# A helical minibinder against nucleoid-associated protein TK50_13430

The target was the nucleoid-associated protein TK50_13430 from Micromonospora, or possibly one domain of it. Its site comprised a long N-terminal helix bearing both nonpolar and charged residues, a short loop, and a helical stretch near the C-terminus.

Target sequence: MQAEVRAVLDRAERLRQRMASAQEELDRTSVTGRAGGGLVTVTLSGLGELRQVHVDPAVFAEGDARRLEELFVAAVRDGAESVRRLASARMGPIEFMSVF

Starting binder, 81 residues: PSEEEREEILLEELIEKLIEIMEKLPPSDAGLFAKLAVKIAAEEGFTPEMLEKIGERLSEKVEEMREEHEREVEEEGELFN

Backbone model:
Amino acid sequence: MQAEVRAVLDRAERLRQRMASAQEELDRTSVTGRAGGGLVTVTLSGLGELRQVHVDPAVFAEGDARRLEELFVAAVRDGAESVRRLASARMGPIEFMSVF
Amino acid sequence: PSEEEREEILLEELIEKLIEIMEKLPPSDAGLFAKLAVKIAAEEGFTPEMLEKIGERLSEKVEEMREEHEREVEEEGELFN
Repeated sequence: MQAEVRAVLDRAERLRQRMASAQEELDRTSVTGRAGGGLVTVTLSGLGELRQVHVDPAVFAEGDARRLEELFVAAVRDGAESVRRLASARMGPIEFMSVF
Repeated sequence: PSEEEREEILLEELIEKLIEIMEKLPPSDAGLFAKLAVKIAAEEGFTPEMLEKIGERLSEKVEEMREEHEREVEEEGELFN
């Protein structure tokens, strides 16, 4: 009786730990997004958190805030796509497995 | 409580913890997380009944997260009369 409940508890704890570990690994991973040939770059975590932005002085010197805003959005969008690919690679081997 | 009731309580607690982890993910990736959770649960030896419940609960949460995101995008969109 207690052995069966203990087995369920052990399975649940292992599942929780494996899922938490996958998320923690993604959080520690850095992903770069780029726009304008590298005029604006952003650094995201594997979970999509923005951590750093770098703007080439040439863009800043132009004084065109709208262009900078557009490049920033594009860089984030590019980085977000890379985050999705990273997450799929780390969590998506299910498509590889036989179902049964 | 019966052994079956104890197992159900533990399963519910597990699902809640999985949802807490999933809520920290981008909504677009929540579906992959749900699939991974079911895959790992099968590997750990959960019964088919438990696997079905885990999958159903996490899929419902994925759909909630996607609908909330879509609603926020629509509310930020332009309005035309």

Each mutant was made from the current lead and compared with it. All structures and effects described here were predicted by modelling, and none was checked by experiment.

## 1. Positions 32 and 36

The first mutant combined L to I at position 32 with L to P at position 36, in binder helix 2. The starting design had no reliable placement on the target, so neither leucine had known partners. Predicted affinity decreased, and the placement stayed uncertain. Proline may have disrupted the helix, though its effect was not isolated.

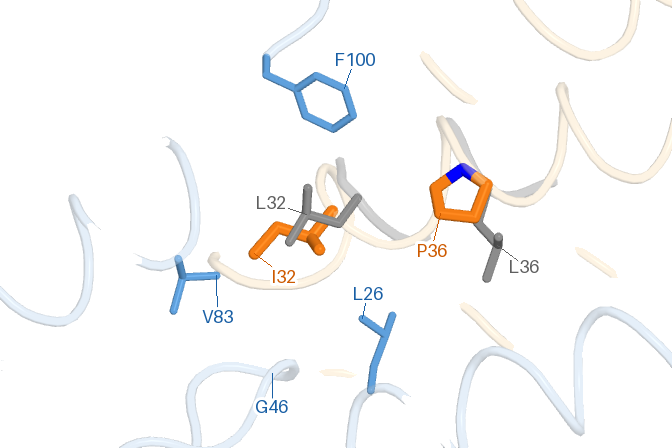
L to I at position 32 and L to P at position 36 near target L26, G46, V83 and F100 (blue), with the old side chains (gray) overlaid on the pose of the new (orange). Dashes in these pictures mark polar contacts in a single prediction; the text follows the consensus of the predictions, so the two can differ.

## 2. Position 14

In binder helix 1, L to V at position 14 shortened a side chain whose contacts were likewise unknown. The substitution was predicted to weaken binding. Neither design gave a trustworthy complex from which to infer a cause.

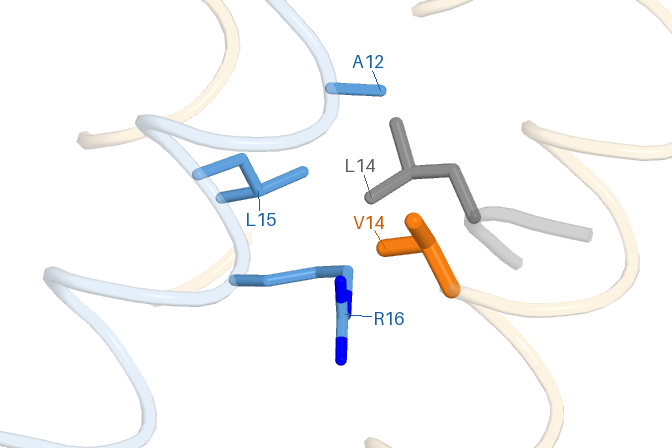
L to V at position 14, beside target A12, L15 and R16.

## 3. Position 29

D to L at position 29 removed a charge from binder helix 2, where the aspartate had no assignable partner. Predicted affinity increased greatly, and this mutant became the current lead. The binder now adopted a defined pose, with L29 against target L47 and R84. Leucine probably suited a nonpolar patch where burying a carboxylate would be costly.

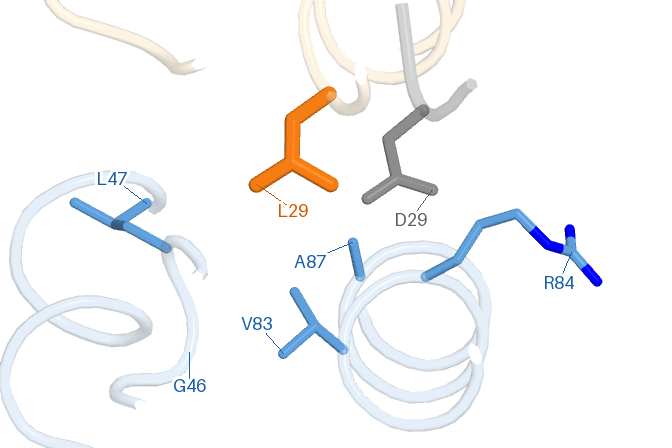
D to L at position 29, among target G46, L47, V83, R84 and A87.

## 4. Position 50

M to Q at position 50, in binder helix 3, replaced a methionine resting on target V8. Predicted affinity was essentially unchanged, and the lead was kept. Glutamine only grazed V8, and binder E44 and G45 lost their backbone hydrogen bonds to target R11, suggesting that these contacts were dispensable here.

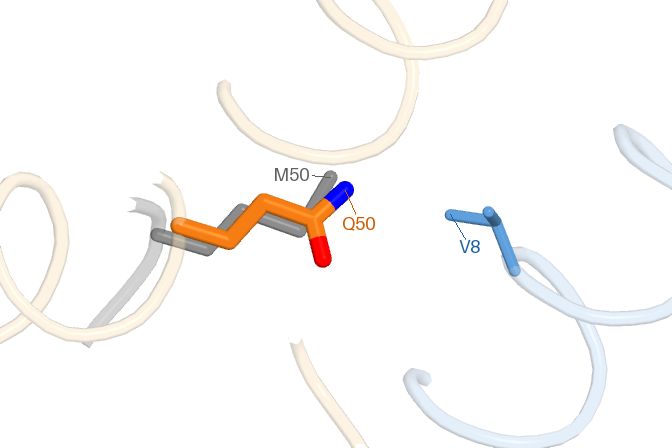
M to Q at position 50, next to target V8.

## 5. Positions 21 and 33

I to L at position 21 accompanied F to Y at position 33. The helix 1 isoleucine had touched target M19 and A20, and the helix 2 phenylalanine target M19, A22, Q23 and L26. The pair made little difference to predicted affinity and was not retained. Leucine kept A20, tyrosine kept M19, and both hydrogen-bonded to Q23, leucine through its backbone. New polar bonds may have offset the reduced packing.

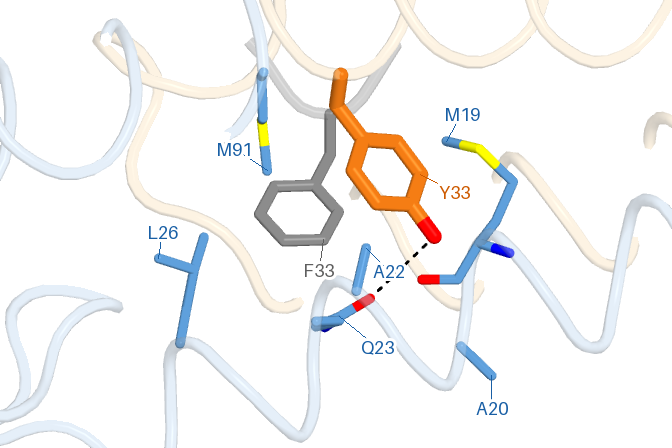
F to Y at position 33, with target M19, A22, Q23, L26 and M91.

## 6. Position 44

E to I at position 44 altered the end of binder helix 2. The glutamate had formed salt bridges with target R14 and R18, and its backbone had bonded to target R11. Predicted affinity stayed about level, leaving the lead in place. Isoleucine lay against target R11, R14 and L15, while binder L14 reached target R16. Binder E43 lost its bridge to R18, and binder F46 left target A12. Nonpolar contact apparently compensated for the lost charge pairs.

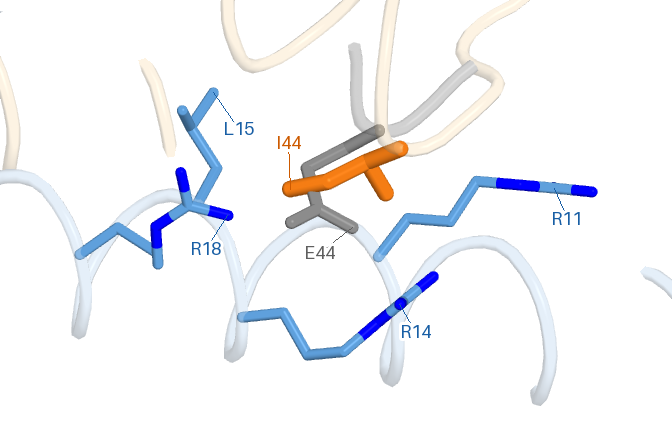
E to I at position 44, facing target R11, R14, L15 and R18.

## 7. Positions 21 and 46

This mutant joined I to H at position 21 with F to D at position 46. The isoleucine had contacted target M19 and A20, while the phenylalanine, in the loop after helix 2, had covered target R11, A12 and L15. Predicted affinity decreased sharply, and the binder could no longer be placed reliably. Exchanging an aromatic ring for a charge plausibly removed an anchor, although histidine may have contributed.

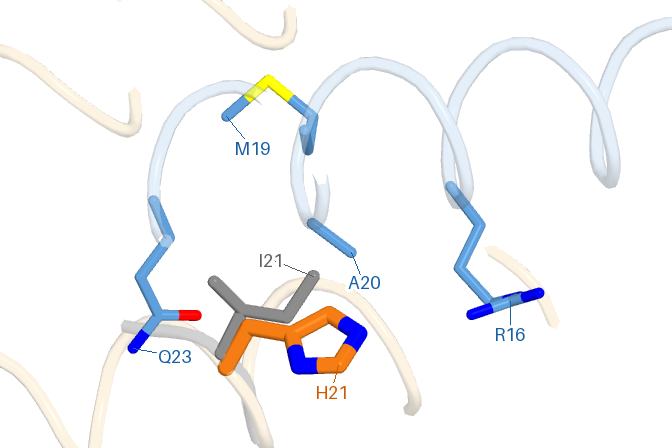
I to H at position 21, overlaid on the earlier pose near target R16, M19, A20 and Q23.

## 8. Position 43

E to K at position 43 reversed the charge of a helix 2 residue paired with target R18. The substitution was predicted to weaken binding. Lysine instead touched target M97 and hydrogen-bonded to the backbone of target E95. Binder E44 gained packing against target R11, but binder L32 lost target M91. The new contacts seemed insufficient to replace the salt bridge.

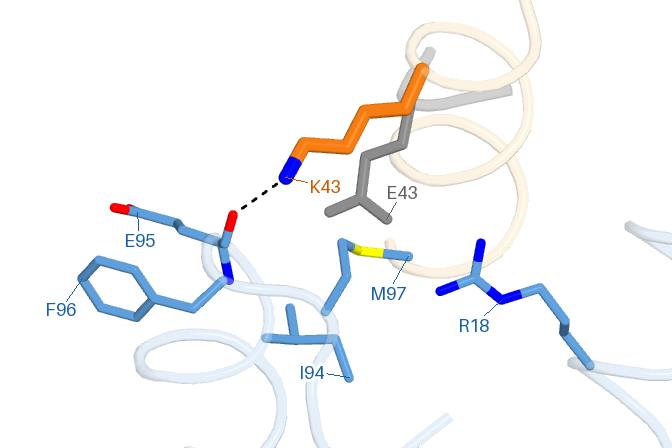
E to K at position 43, with target R18, I94, E95, F96 and M97.

## 9. Positions 14 and 32

L to V at position 14 returned alongside L to E at position 32. In the current lead, the first leucine had met target A12 and L15, and the second target A87 and M91. A decrease in predicted affinity followed. Valine reached only A12 and glutamate only A87, while binder E3 and E7 lost target V5. Shortening one nonpolar side chain and charging another probably loosened the fit.

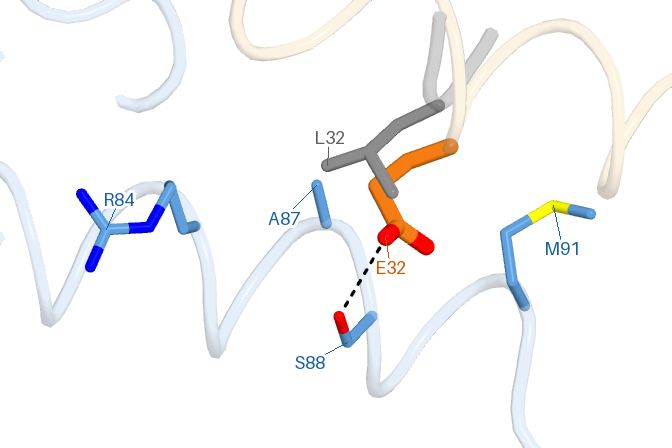
L to E at position 32, beside target R84, A87, S88 and M91.

## 10. Positions 6 and 43

R to G at position 6 came with E to H at position 43. The helix 1 arginine had leaned on target V5, and the glutamate had bridged to target R18. Together they were predicted to weaken binding. Glycine made no lasting contact, histidine lay against target I94, and binder E3 shifted from target E4 to Q2. Lost packing, the missing salt bridge or glycine's low helix propensity could each have mattered.

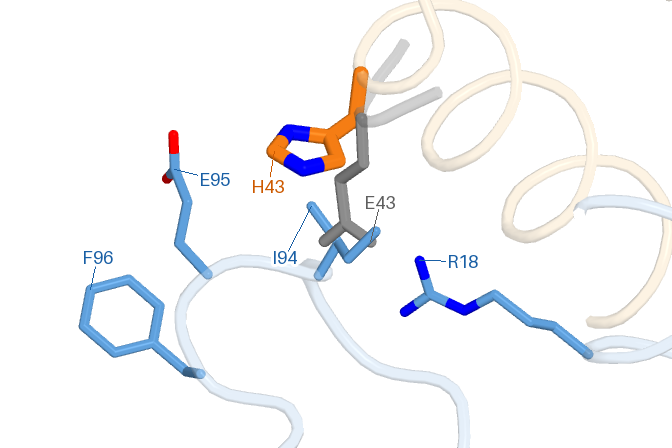
E to H at position 43, near target R18, I94, E95 and F96.

## 11. Positions 10 and 36

L to E at position 10 was paired with L to I at position 36. The helix 1 leucine had touched target V8 and L9, and the helix 2 leucine target M19 and M91. Predicted affinity decreased steeply. Isoleucine kept both partners, whereas glutamate scarcely reached its own. Binder E3 also lost target V5, and binder L32 lost M91. A charge facing a nonpolar patch was the likelier cause, though neither substitution was tested alone.

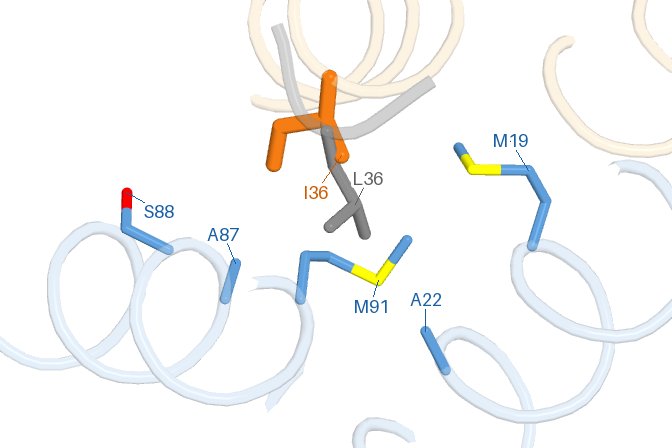
L to I at position 36, among target M19, A22, A87, S88 and M91.

## 12. Positions 3 and 18

Binder helix 1 received E to R at position 3 and L to E at position 18. The original glutamate had contacted target V5 and the like-charged target E4, and the leucine target L15 and M19. The pair was predicted to strengthen binding and was carried forward. Arginine formed a salt bridge with E4, the new glutamate kept only M19, and binder F33 gained target L47. Turning repulsion into attraction was a plausible explanation, but the two effects were not separated.

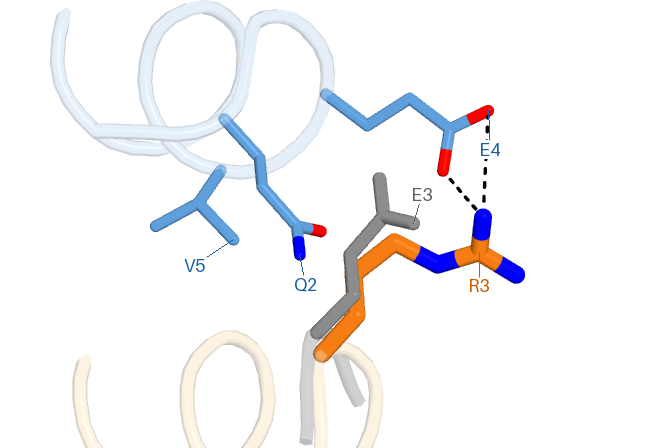
E to R at position 3, with target Q2, E4 and V5.

## 13. Positions 18 and 43

E to D at position 18 was combined with E to K at position 43. These glutamates had, respectively, touched target M19 and paired with target R18. The mutant was predicted to weaken binding greatly. It took a different pose, with aspartate skimming target L9 and A12, and lysine brushing target V99 and F100. Lysine had already been unfavorable alone, and the shorter aspartate may have unsettled the interface further.

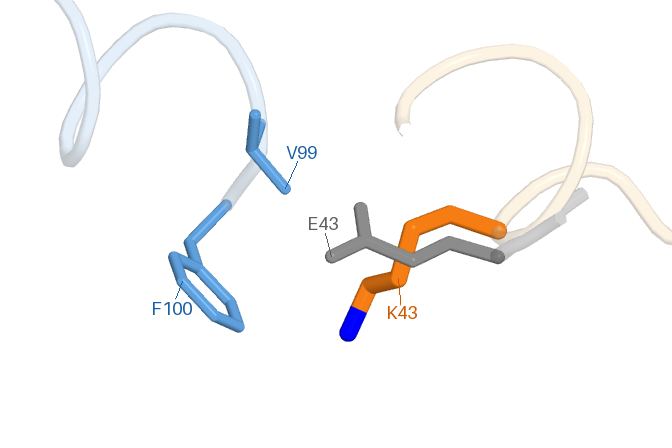
E to K at position 43 near target V99 and F100, with the old binder overlaid on the mutant's pose.

## 14. Positions 6 and 40

This mutant carried R to W at position 6 and I to N at position 40. The arginine had hydrogen-bonded to target Q2 and touched target V5, while the helix 2 isoleucine had nestled among target L15, R18 and M19. Predicted affinity decreased. Tryptophan kept only V5, and asparagine only R18, with an added hydrogen bond. Binder G45 and M50 lost target R11 and V8, respectively. The new bond probably could not repay the lost nonpolar packing, though tryptophan may have shared the cost.

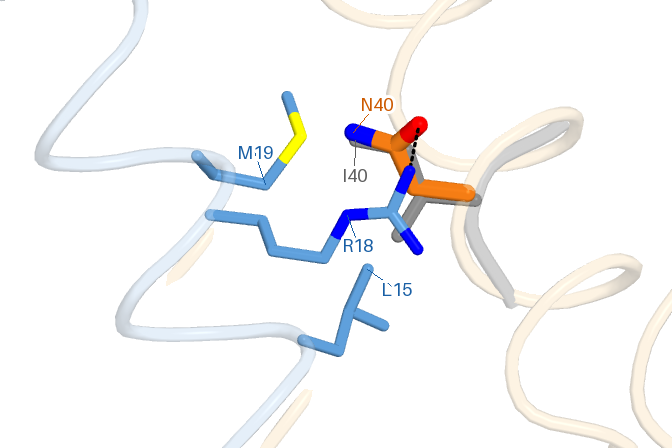
I to N at position 40, facing target L15, R18 and M19.

## 15. Position 46

F to Q at position 46 replaced the loop's aromatic ring, which had lain across target R11, A12 and L15. The decrease in predicted affinity was large, and no dependable pose remained. This single substitution supported the inference that binder F46 was an anchor, since even an uncharged polar replacement was poorly tolerated.

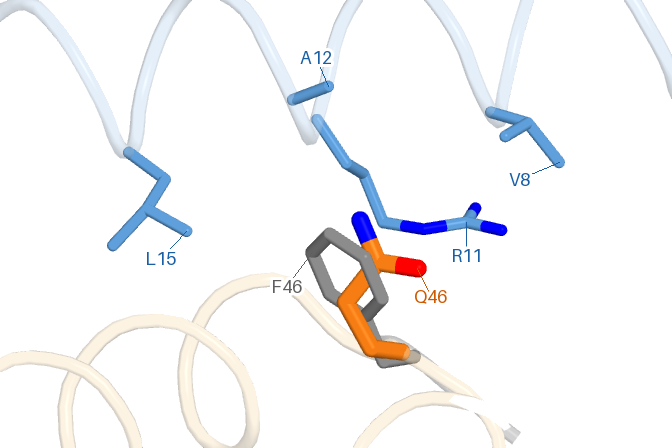
F to Q at position 46, near target V8, R11, A12 and L15.

## 16. Positions 21 and 22

I to Q at position 21 and M to I at position 22 changed neighbors in binder helix 1. The old isoleucine had only grazed target Q23, and the methionine had no persistent target contact. Predicted affinity increased, and both substitutions were kept. The new residues engaged the target no more than the old, so their contacts did not explain the gain.

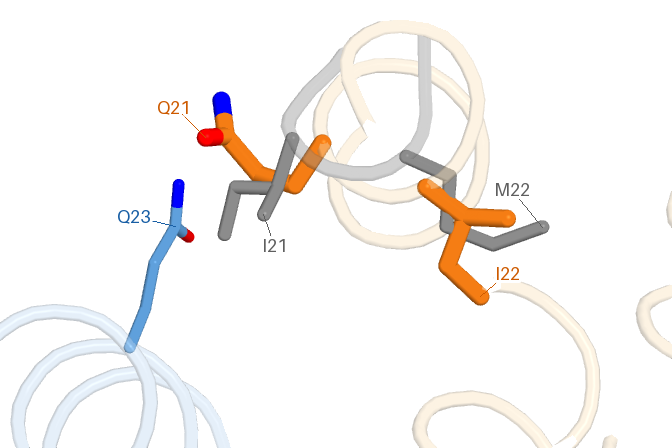
I to Q at position 21 and M to I at position 22, near target Q23.

## What the target wanted from a binder

The best design was mutant 16, carrying E to R at position 3, L to E at position 18, I to Q at position 21, M to I at position 22 and D to L at position 29. Its interface was modelled with confidence, and its predicted affinity far exceeded that of the start.

Final sequence: PSREEREEILLEELIEKEIEQIEKLPPSLAGLFAKLAVKIAAEEGFTPEMLEKIGERLSEKVEEMREEHEREVEEEGELFN

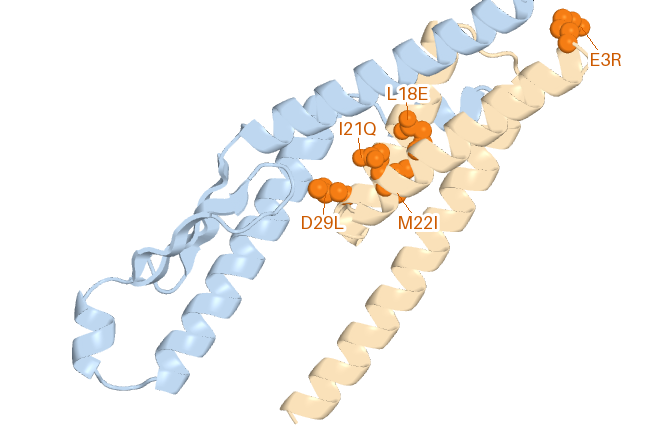
The final complex, with the target pale blue, the binder pale orange and side chains differing from the start as orange spheres.

The predictions favored a nonpolar binding face with complementary charges at its edges. The clearest evidence was for leucine at binder position 29, against target L47, V83 and R84, and phenylalanine at position 46, over target R11, A12 and L15. Binder L10, L14, L32, F33, L36 and I40 completed that face, although their roles were inferred mostly from double mutants. Among charges, the models preferred glutamate at position 43 opposite target R18 and, as part of a pair of substitutions, arginine at position 3 opposite target E4.

Isoleucine at binder position 44, glutamine at 50, and tyrosine at 33 together with leucine at 21 were tolerated. The predictions disfavored polar residues at 46, aspartate at 29, lysine at 43 and valine at 14. Less directly, they also argued against charged or polar side chains at 10, 32 and 40, and against proline or glycine within the contacting helices.